An arginine on a loop of the twitching motility protein PilT marks one edge of the site studied here. Beside it lies a mostly helical surface, where hydrophobic side chains are bordered by charged ones, many of them also arginines.

Target sequence: MVIVALDTNALMVPVELEIRIFEELELLLPSPEFVIPEPVLQELSSLKHGKGVASRAARVGLDLAKMRCKIIKTENAAADESFLELSYTSQIDYVVTNDLSLRDRLLGTGIPVVGVRGQNTLHIMEP

Starting binder, a 91-residue minibinder: RRRFRRFVRRLVRFVSRRFGLDPDDFLDYVDDDAFDDFVLLFKFTFPRAYDRIRDGDDDDDIDFERFDLDIVRPMVESLLRRIRAARRARQ

Structure prediction before any mutation:
């Protein structure tokens, strides 16, 4: 059993890239439990208004977060910093993100990162 | 698309009767971004059921009791709240 945190864009991936991300993570990782820091929930809420694929991705992503993820409070109000906080406090085992800056920082804390690569497949990057 | 509309209406009725929800706003409002978002949410929550409906399997034989109702109930509640909000904004 591993704790897997998803960033804002990872939750938009199902709609934007047509990836069944929770099903794919369940195949890739041993018995994952999904979490998000509270700032990610707020980011999705701020992006859901309007028309277009990105807004739809945010609306559906917000609902998926509420249904499939545990919401974790963090001291940091910034989403990127909240993931680092969770890593430093040993509350998470993996983070799903394609943000290169966040990825490099998380690898530096010693945890692996899951990203989306070519042909819309998930890939683990080890620290 | 017409098959998903019929399926979603049946699902909303089933859940609403089971849990005492009021589906009237859904029944009055057929074309909405809320419906399209619900279908996408359903696709990514119940992918096998979605595939069966998409591929033309008979949705009249779907046993709604086989869905995890702890997952389906919040989906339906969220859809109904969103449709009510959209209707009020039009008035």
């Amino acid at each position: 059993m591993v704790i897997v945190a998803l960033d804002t864009n990872a939750l938009m991936v199902p709609v934007e890239l047509e990836i069944r991300i929770f099903e794919e993570l369940e195949l890739l990782l041993p018995s994952p439990e999904f979490v998000i820091p509270e700032p990610v929930l707020q980011e999705l809420s701020s992006l859901k208004h309007g028309k277009g694929v990105a807004s739809r991705a945010a609306r559906v992503g917000l609902d998926l977060a509420k249904m499939r993820c545990k919401i974790i409070k963090t001291e940091n109000a910034a989403a990127d910093e909240s993931f680092l906080e969770l890593s430093y406090t040993s509350q998470i085992d993996y983070v799903v993100t394609n943000d290169l800056s966040l990825r490099d920082r998380l690898l530096g804390t010693g945890i692996p990162v899951v990203g989306v690569r070519g042909q819309n497949t998930l890939h683990i990057m080890e620290p | 698309r017409r098959r998903f509309r019929r399926f979603v209406r049946r699902l909303v009725r089933f859940v609403s009767r089971r849990f005492g929800l009021d589906p009237d706003d859904f029944l009055d409002y057929v074309d909405d971004d809320a419906f399209d978002d619900f279908v996408l949410l359903f696709k990514f929550t119940f992918p096998r059921a979605y595939d069966r409906i998409r591929d033309g399997d008979d949705d009249d034989d779907i046993d709604f009791e086989r869905f995890d109702l702890d997952i389906v109930r919040p989906m339906v509640e969220s859809l109904l709240r969103r449709i009510r909000a959209a209707r009020r904004a039009r008035q």

Every structure and outcome below is a model's prediction, untested by experiment.

The binder's third helix lies across the hydrophobic patch, its fourth meets the target's loop arginine, Arg20, and its fifth reaches the target's Met67. Each variant is made from the running best and compared with it. Replacements are always in the binder, and the residues they touch are the target's.

Do D37A and F44M together reduce binding? Asp37 forms salt bridges with Arg56 and Arg59 and touches Val60, while Phe44 rests against Pro14, Val15, Ile19, Arg20 and Leu64. Yes, predicted binding falls, and the model cannot place the variant reliably. Losing either the charge pairing or the aromatic ring could be responsible.

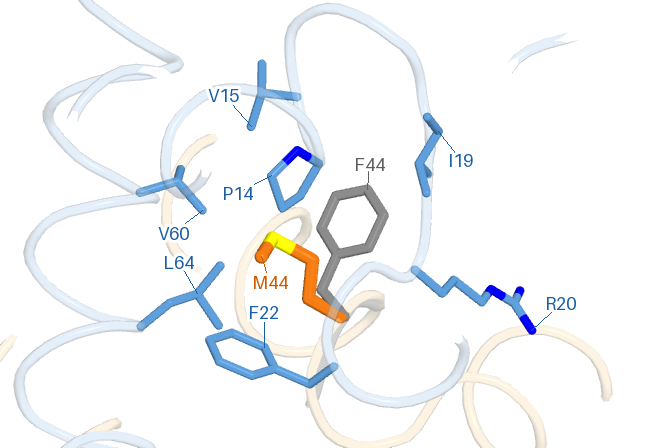
F44M laid onto the earlier pose near the target's Pro14, Arg20 and Leu64, with the old side chain gray, the new one orange and target residues blue. The close-ups each come from a single predicted structure, whose polar contacts are dashed; the text goes by what most predictions agree on, which may be fewer bonds.

Is K43E a favourable change? Lys43 only grazes Arg20. It is predicted to be neutral, and is not kept. Glu43 lies against Arg20 and forms a salt bridge, but the Asp33 bridge to Arg56 disappears, as does the packing of Leu40 on Val15 and Thr45 on Met67. Gain and losses may cancel.

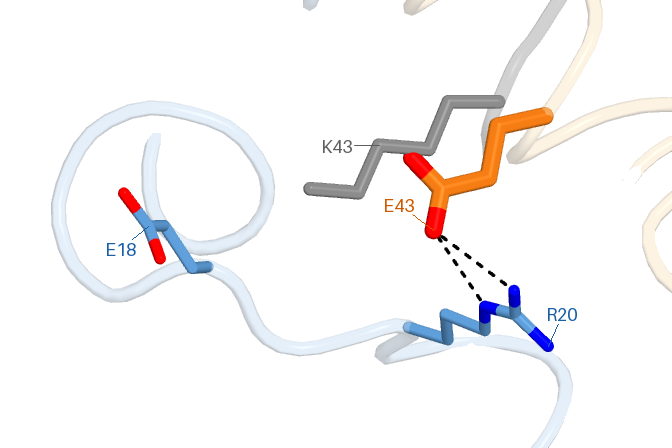
K43E beside the target's Glu18 and Arg20.

What is the verdict on L41Y? Leu41 sits among Val60, Asp63, Leu64 and Met67. Unfavourable, with weaker predicted binding and no dependable pose. Tyrosine's long, rigid side chain probably crowds the space between the helices.

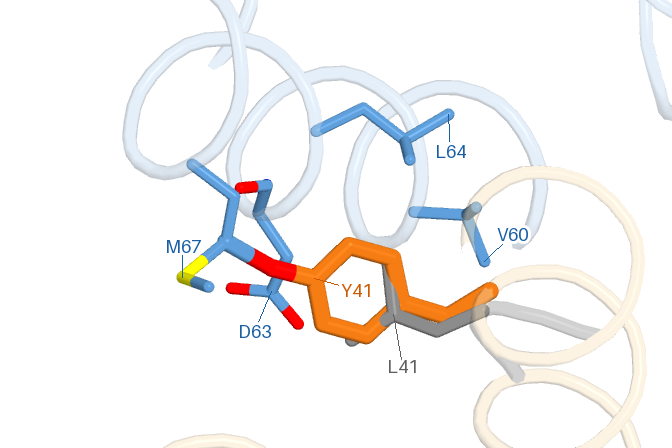
L41Y among the target's Val60, Asp63, Leu64 and Met67.

Would D36L make the binder better? Asp36 makes only glancing contact with Arg56. Probably, yes: predicted binding improves, and this variant becomes the running best. Leu36 packs against Arg56. An arginine offers a hydrocarbon stem as well as a charged tip, and leucine may use that surface better than a short acid that hardly reaches it.

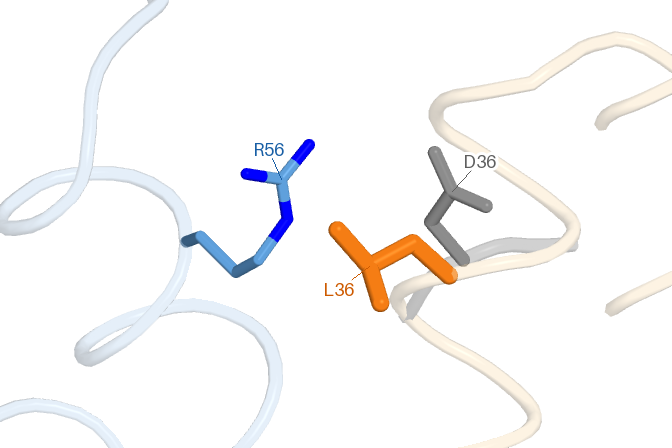
D36L next to the target's Arg56.

Do R9F and T45V reduce binding? Arg9, in the first helix, has no lasting target contact, and Thr45 now just brushes Leu64, Met67 and Arg68. Yes, the prediction is worse, and the binder's placement becomes uncertain. Such light contacts do not explain the loss, and either replacement could cause it.

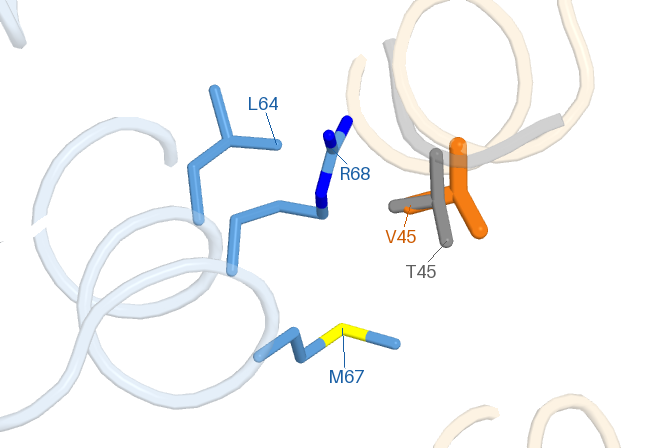
T45V near the target's Leu64, Met67 and Arg68.

Could D51R be a favourable change? Asp51, in the fourth helix, forms a salt bridge with Arg20. No, predicted binding is far worse, with no trustworthy arrangement of the complex. The replacement removes an attraction and probably adds a repulsion, setting arginine against arginine.

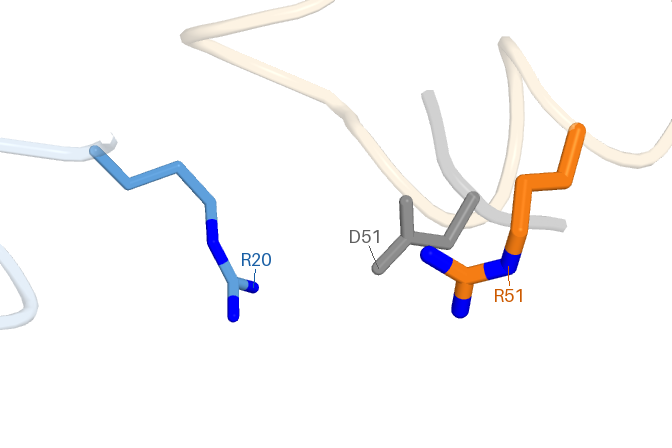
D51R facing the target's Arg20.

What is the verdict on F44W with R82M? Phe44 now touches Pro14, Arg20 and Leu64, with a backbone hydrogen bond to Arg68. Arg82, in the fifth helix, lies near the like-charged Arg59. Strongly unfavourable: predicted binding is much weaker, and the pose is unresolved. Tryptophan may be too bulky, although the effect of removing Arg82 cannot be separated out.

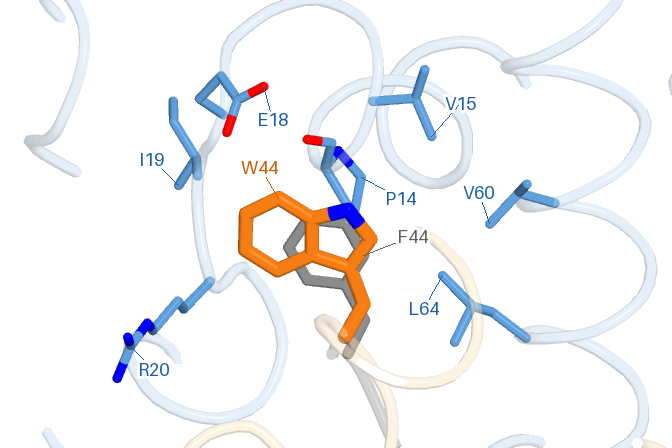
F44W among the target's Pro14, Val15, Ile19, Arg20 and Leu64.

Would F44V with Y50V make the binder better? Phe44 has the same contacts, and Tyr50, in the fourth helix, skims Arg20. Probably not; the prediction is far worse, and the model finds no convincing fit. Valine may fall short of the surface that Phe44 covers, while losing Tyr50 could unsettle the binder's own packing.

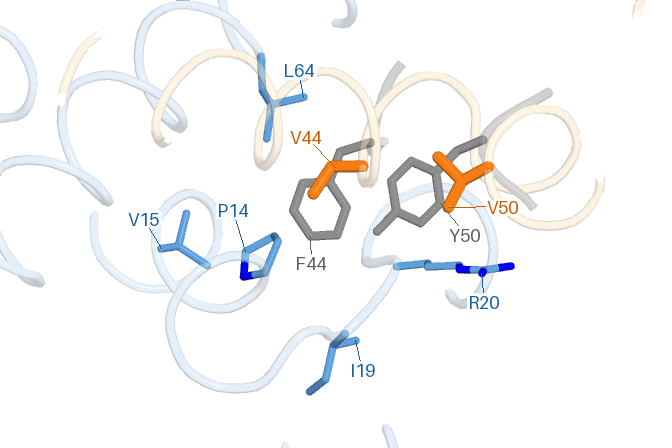
F44V and Y50V near the target's Pro14, Val15, Ile19, Arg20 and Leu64.

Does P47H reduce binding? Pro47, early in the fourth helix, rests against Arg20. Yes, predicted binding drops sharply, leaving the placement in doubt. Proline probably both shapes the backbone at the helix's start and offers a compact contact, and histidine would reproduce neither.

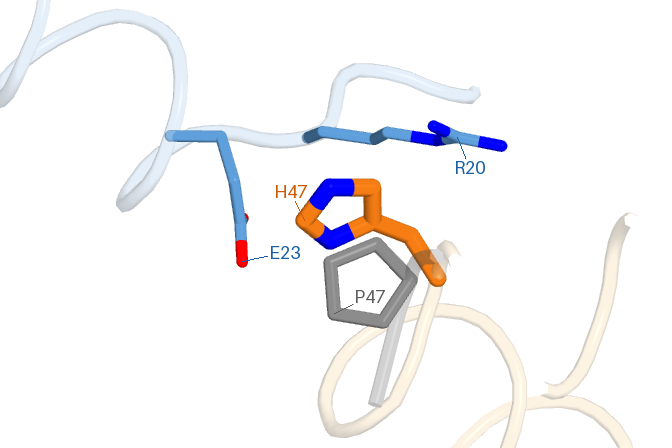
P47H near the target's Arg20 and Glu23.

Is L40M a favourable change? Leu40 nestles against Val15, Arg56 and Val60. No, it is predicted to be unfavourable, and no reliable pose emerges. Methionine is also hydrophobic, so the likely difference is shape: its flexible, unbranched chain may fill this spot less snugly.

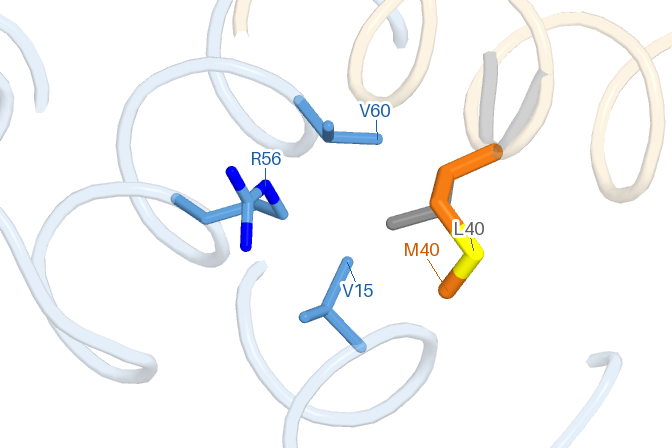
L40M among the target's Val15, Arg56 and Val60.

What is the verdict on D37F with F44Y? Asp37 pairs with Arg56 and Arg59, while Phe44 meets Pro14, Arg20 and Leu64 and hydrogen-bonds to Arg68 through the backbone. Unfavourable, with far weaker predicted binding and no settled position on the target. The salt bridges become impossible and a hydroxyl is added to a largely hydrophobic contact; either could be costly.

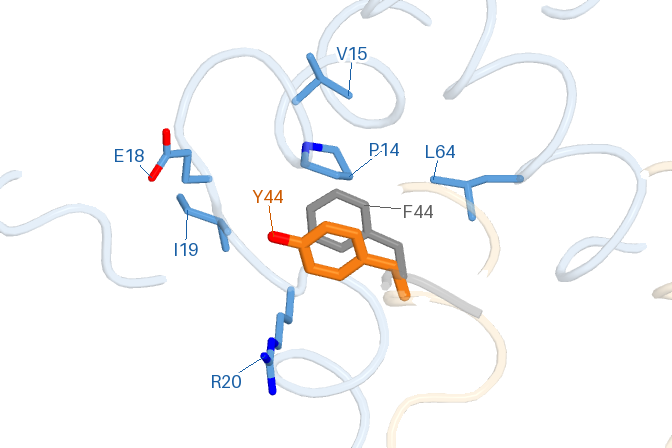
F44Y laid onto the earlier pose near the target's Pro14, Ile19, Arg20 and Leu64.

Would P74F make the binder better? Pro74, in the fifth helix, makes no sustained contact with the target. Probably, yes: predicted binding improves, and P74F joins D36L in the running best. Phe74 reaches Asp63, Lys66 and Met67. Elsewhere, Ser78 gains a hydrogen bond to Asp63 and Phe44 regains contact with Val15. The ring probably extends the interface, and removing a proline may also steady the helix.

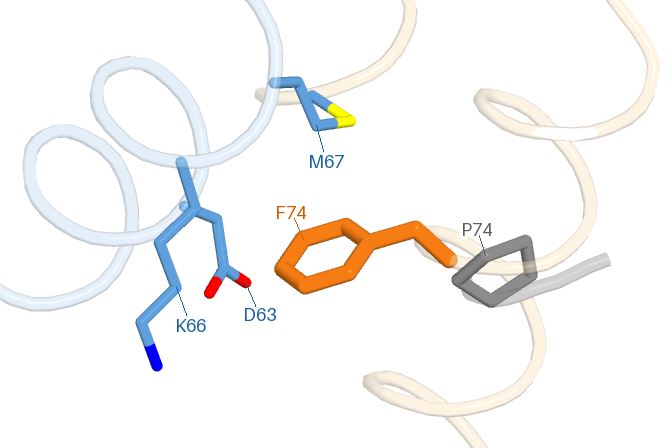
P74F beside the target's Asp63, Lys66 and Met67.

Do A49L and L79F reduce binding? Neither Ala49, in the fourth helix, nor Leu79, in the fifth, regularly touches the target. No, predicted binding increases, and both are carried forward. The new side chains also stay clear of the target, and Asp33 loses a salt bridge with the target's Lys51, so the contacts do not explain the gain. Better packing within the binder is possible, but neither replacement can be credited alone.

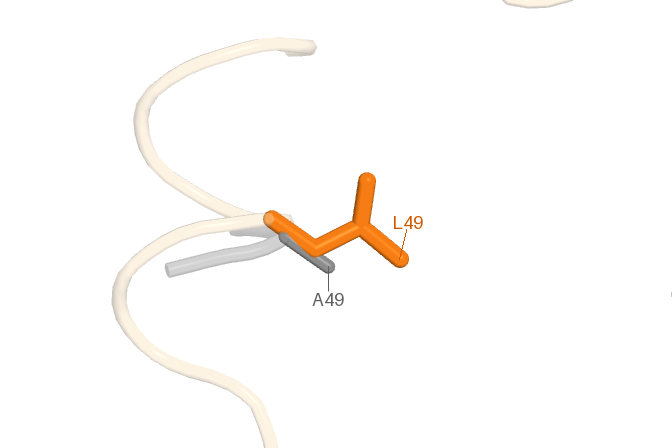
A49L, with no target residue close enough to be drawn.

Is L40Q with F44D a favourable change? Leu40 covers Val15, Arg56 and Val60, and Phe44 covers Pro14, Val15, Ile19, Arg20 and Leu64. No, it is predicted to be highly unfavourable, and the model cannot settle on a complex. Burying polar groups against this hydrophobic patch probably costs more than any attraction between Asp44 and Arg20 could repay.

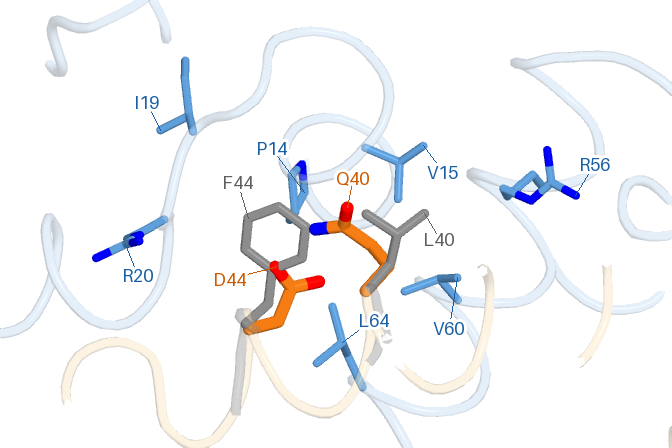
F44D and L40Q laid onto the earlier pose near the target's Val15, Arg20, Arg56, Val60 and Leu64.

What is the verdict on K43E in the present running best? Lys43 still only brushes Arg20. Favourable: predicted binding improves, and the replacement is kept. Glu43 again packs against Arg20 and forms a salt bridge, this time with no contacts lost elsewhere. The intervening replacements may hold the interface steady enough for the added charge pair to pay off.

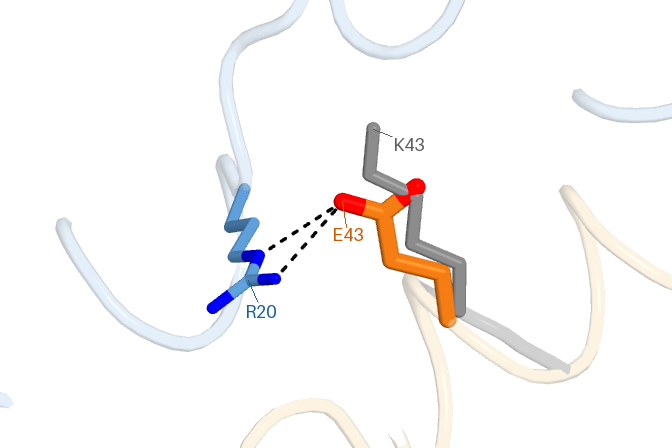
K43E beside the target's Arg20.

Would L41A make the binder better? Leu41 now lies against Asp63, Leu64 and Met67. Probably not; predicted binding looks about unchanged, and the running best stands. Ala41 only skims Val60, Leu64 and Met67. Thr45 loses its packing on Met67, and Arg82 trades packing on Arg59 for a salt bridge with Asp63, which may compensate. Position 41 seems to tolerate shrinking better than enlargement, although tyrosine was tried in an earlier design.

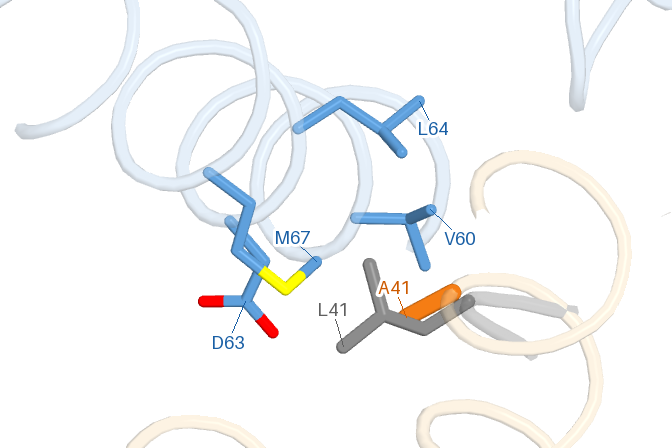
L41A among the target's Val60, Asp63, Leu64 and Met67.

Does D51W reduce binding? Asp51 still pairs with Arg20. Yes, predicted binding weakens. Trp51 finds no stable contact, Glu43 loses both its packing and its salt bridge with Arg20, and the binder's Arg54 no longer lies near that arginine. Together with D51R, this suggests that the acid helps hold this whole edge of the interface in place.

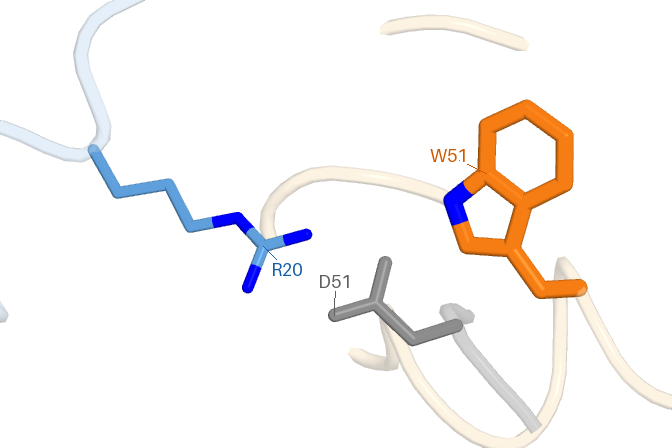
D51W near the target's Arg20.

Is F44K a favourable change? Phe44 sits against Pro14, Arg20 and Leu64. No, predicted binding is far worse, and the binder has no credible pose. Here the position changes alone, so the loss can be assigned to it. Lysine probably gives up the ring's packing while bringing a positive charge into hydrophobic surroundings beside Arg20.

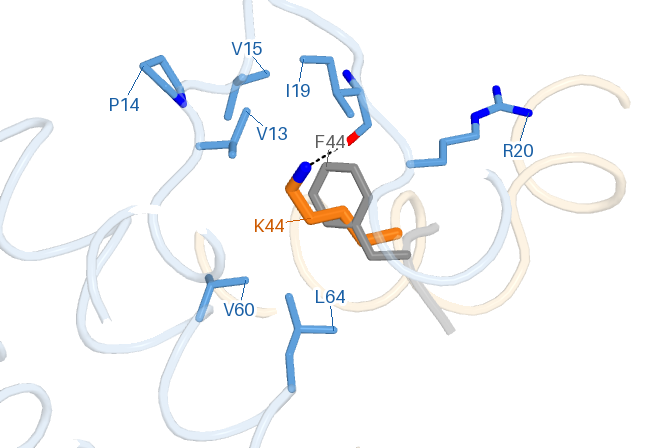
F44K among the target's Pro14, Val15, Ile19, Arg20 and Leu64.

The best design overall carries D36L, K43E, A49L, P74F and L79F. It is predicted to bind far better than the starting binder, and its interface is modelled with confidence.

Final sequence: RRRFRRFVRRLVRFVSRRFGLDPDDFLDYVDDDAFLDFVLLFEFTFPRLYDRIRDGDDDDDIDFERFDLDIVRFMVESFLRRIRAARRARQ

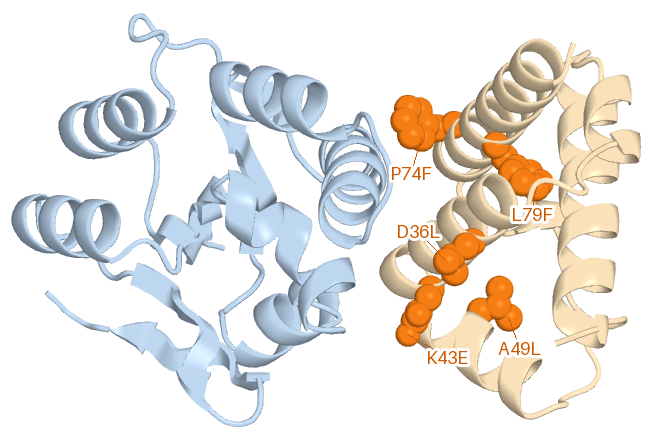
The final complex, with the target pale blue, the binder pale orange and the side chains that differ from the start as orange spheres.

Against PilT, the predictions favour a well-fitted hydrophobic centre. The binder's Leu40 covers the target's Val15 and Val60, and its Phe44 meets Pro14, Arg20 and Leu64. Even methionine is worse at position 40, and every variant altering position 44 fares worse, though only lysine is tried alone. Position 41 accepts leucine or alanine, but tyrosine is disfavoured.

Around that centre, the predictions favour acids that reach the target's arginines. The binder's Asp51 and Glu43 pair with Arg20, with Pro47 packed alongside, although Glu43 helps only in the later design. Asp33 pairs with Arg56 and Asp37 with Arg56 and Arg59; both variants lacking Asp37 are worse, but both also alter Phe44.

At the margins, the predictions favour added hydrophobic contact, with the binder's Leu36 on the target's Arg56 and its Phe74 on Asp63, Lys66 and Met67. Leu49 and Phe79 help as a pair without touching the target. The changes to avoid are polar or charged groups in the hydrophobic centre, losing the proline at 47 or the acid at 51, and placing a new positive charge opposite the target's Arg20.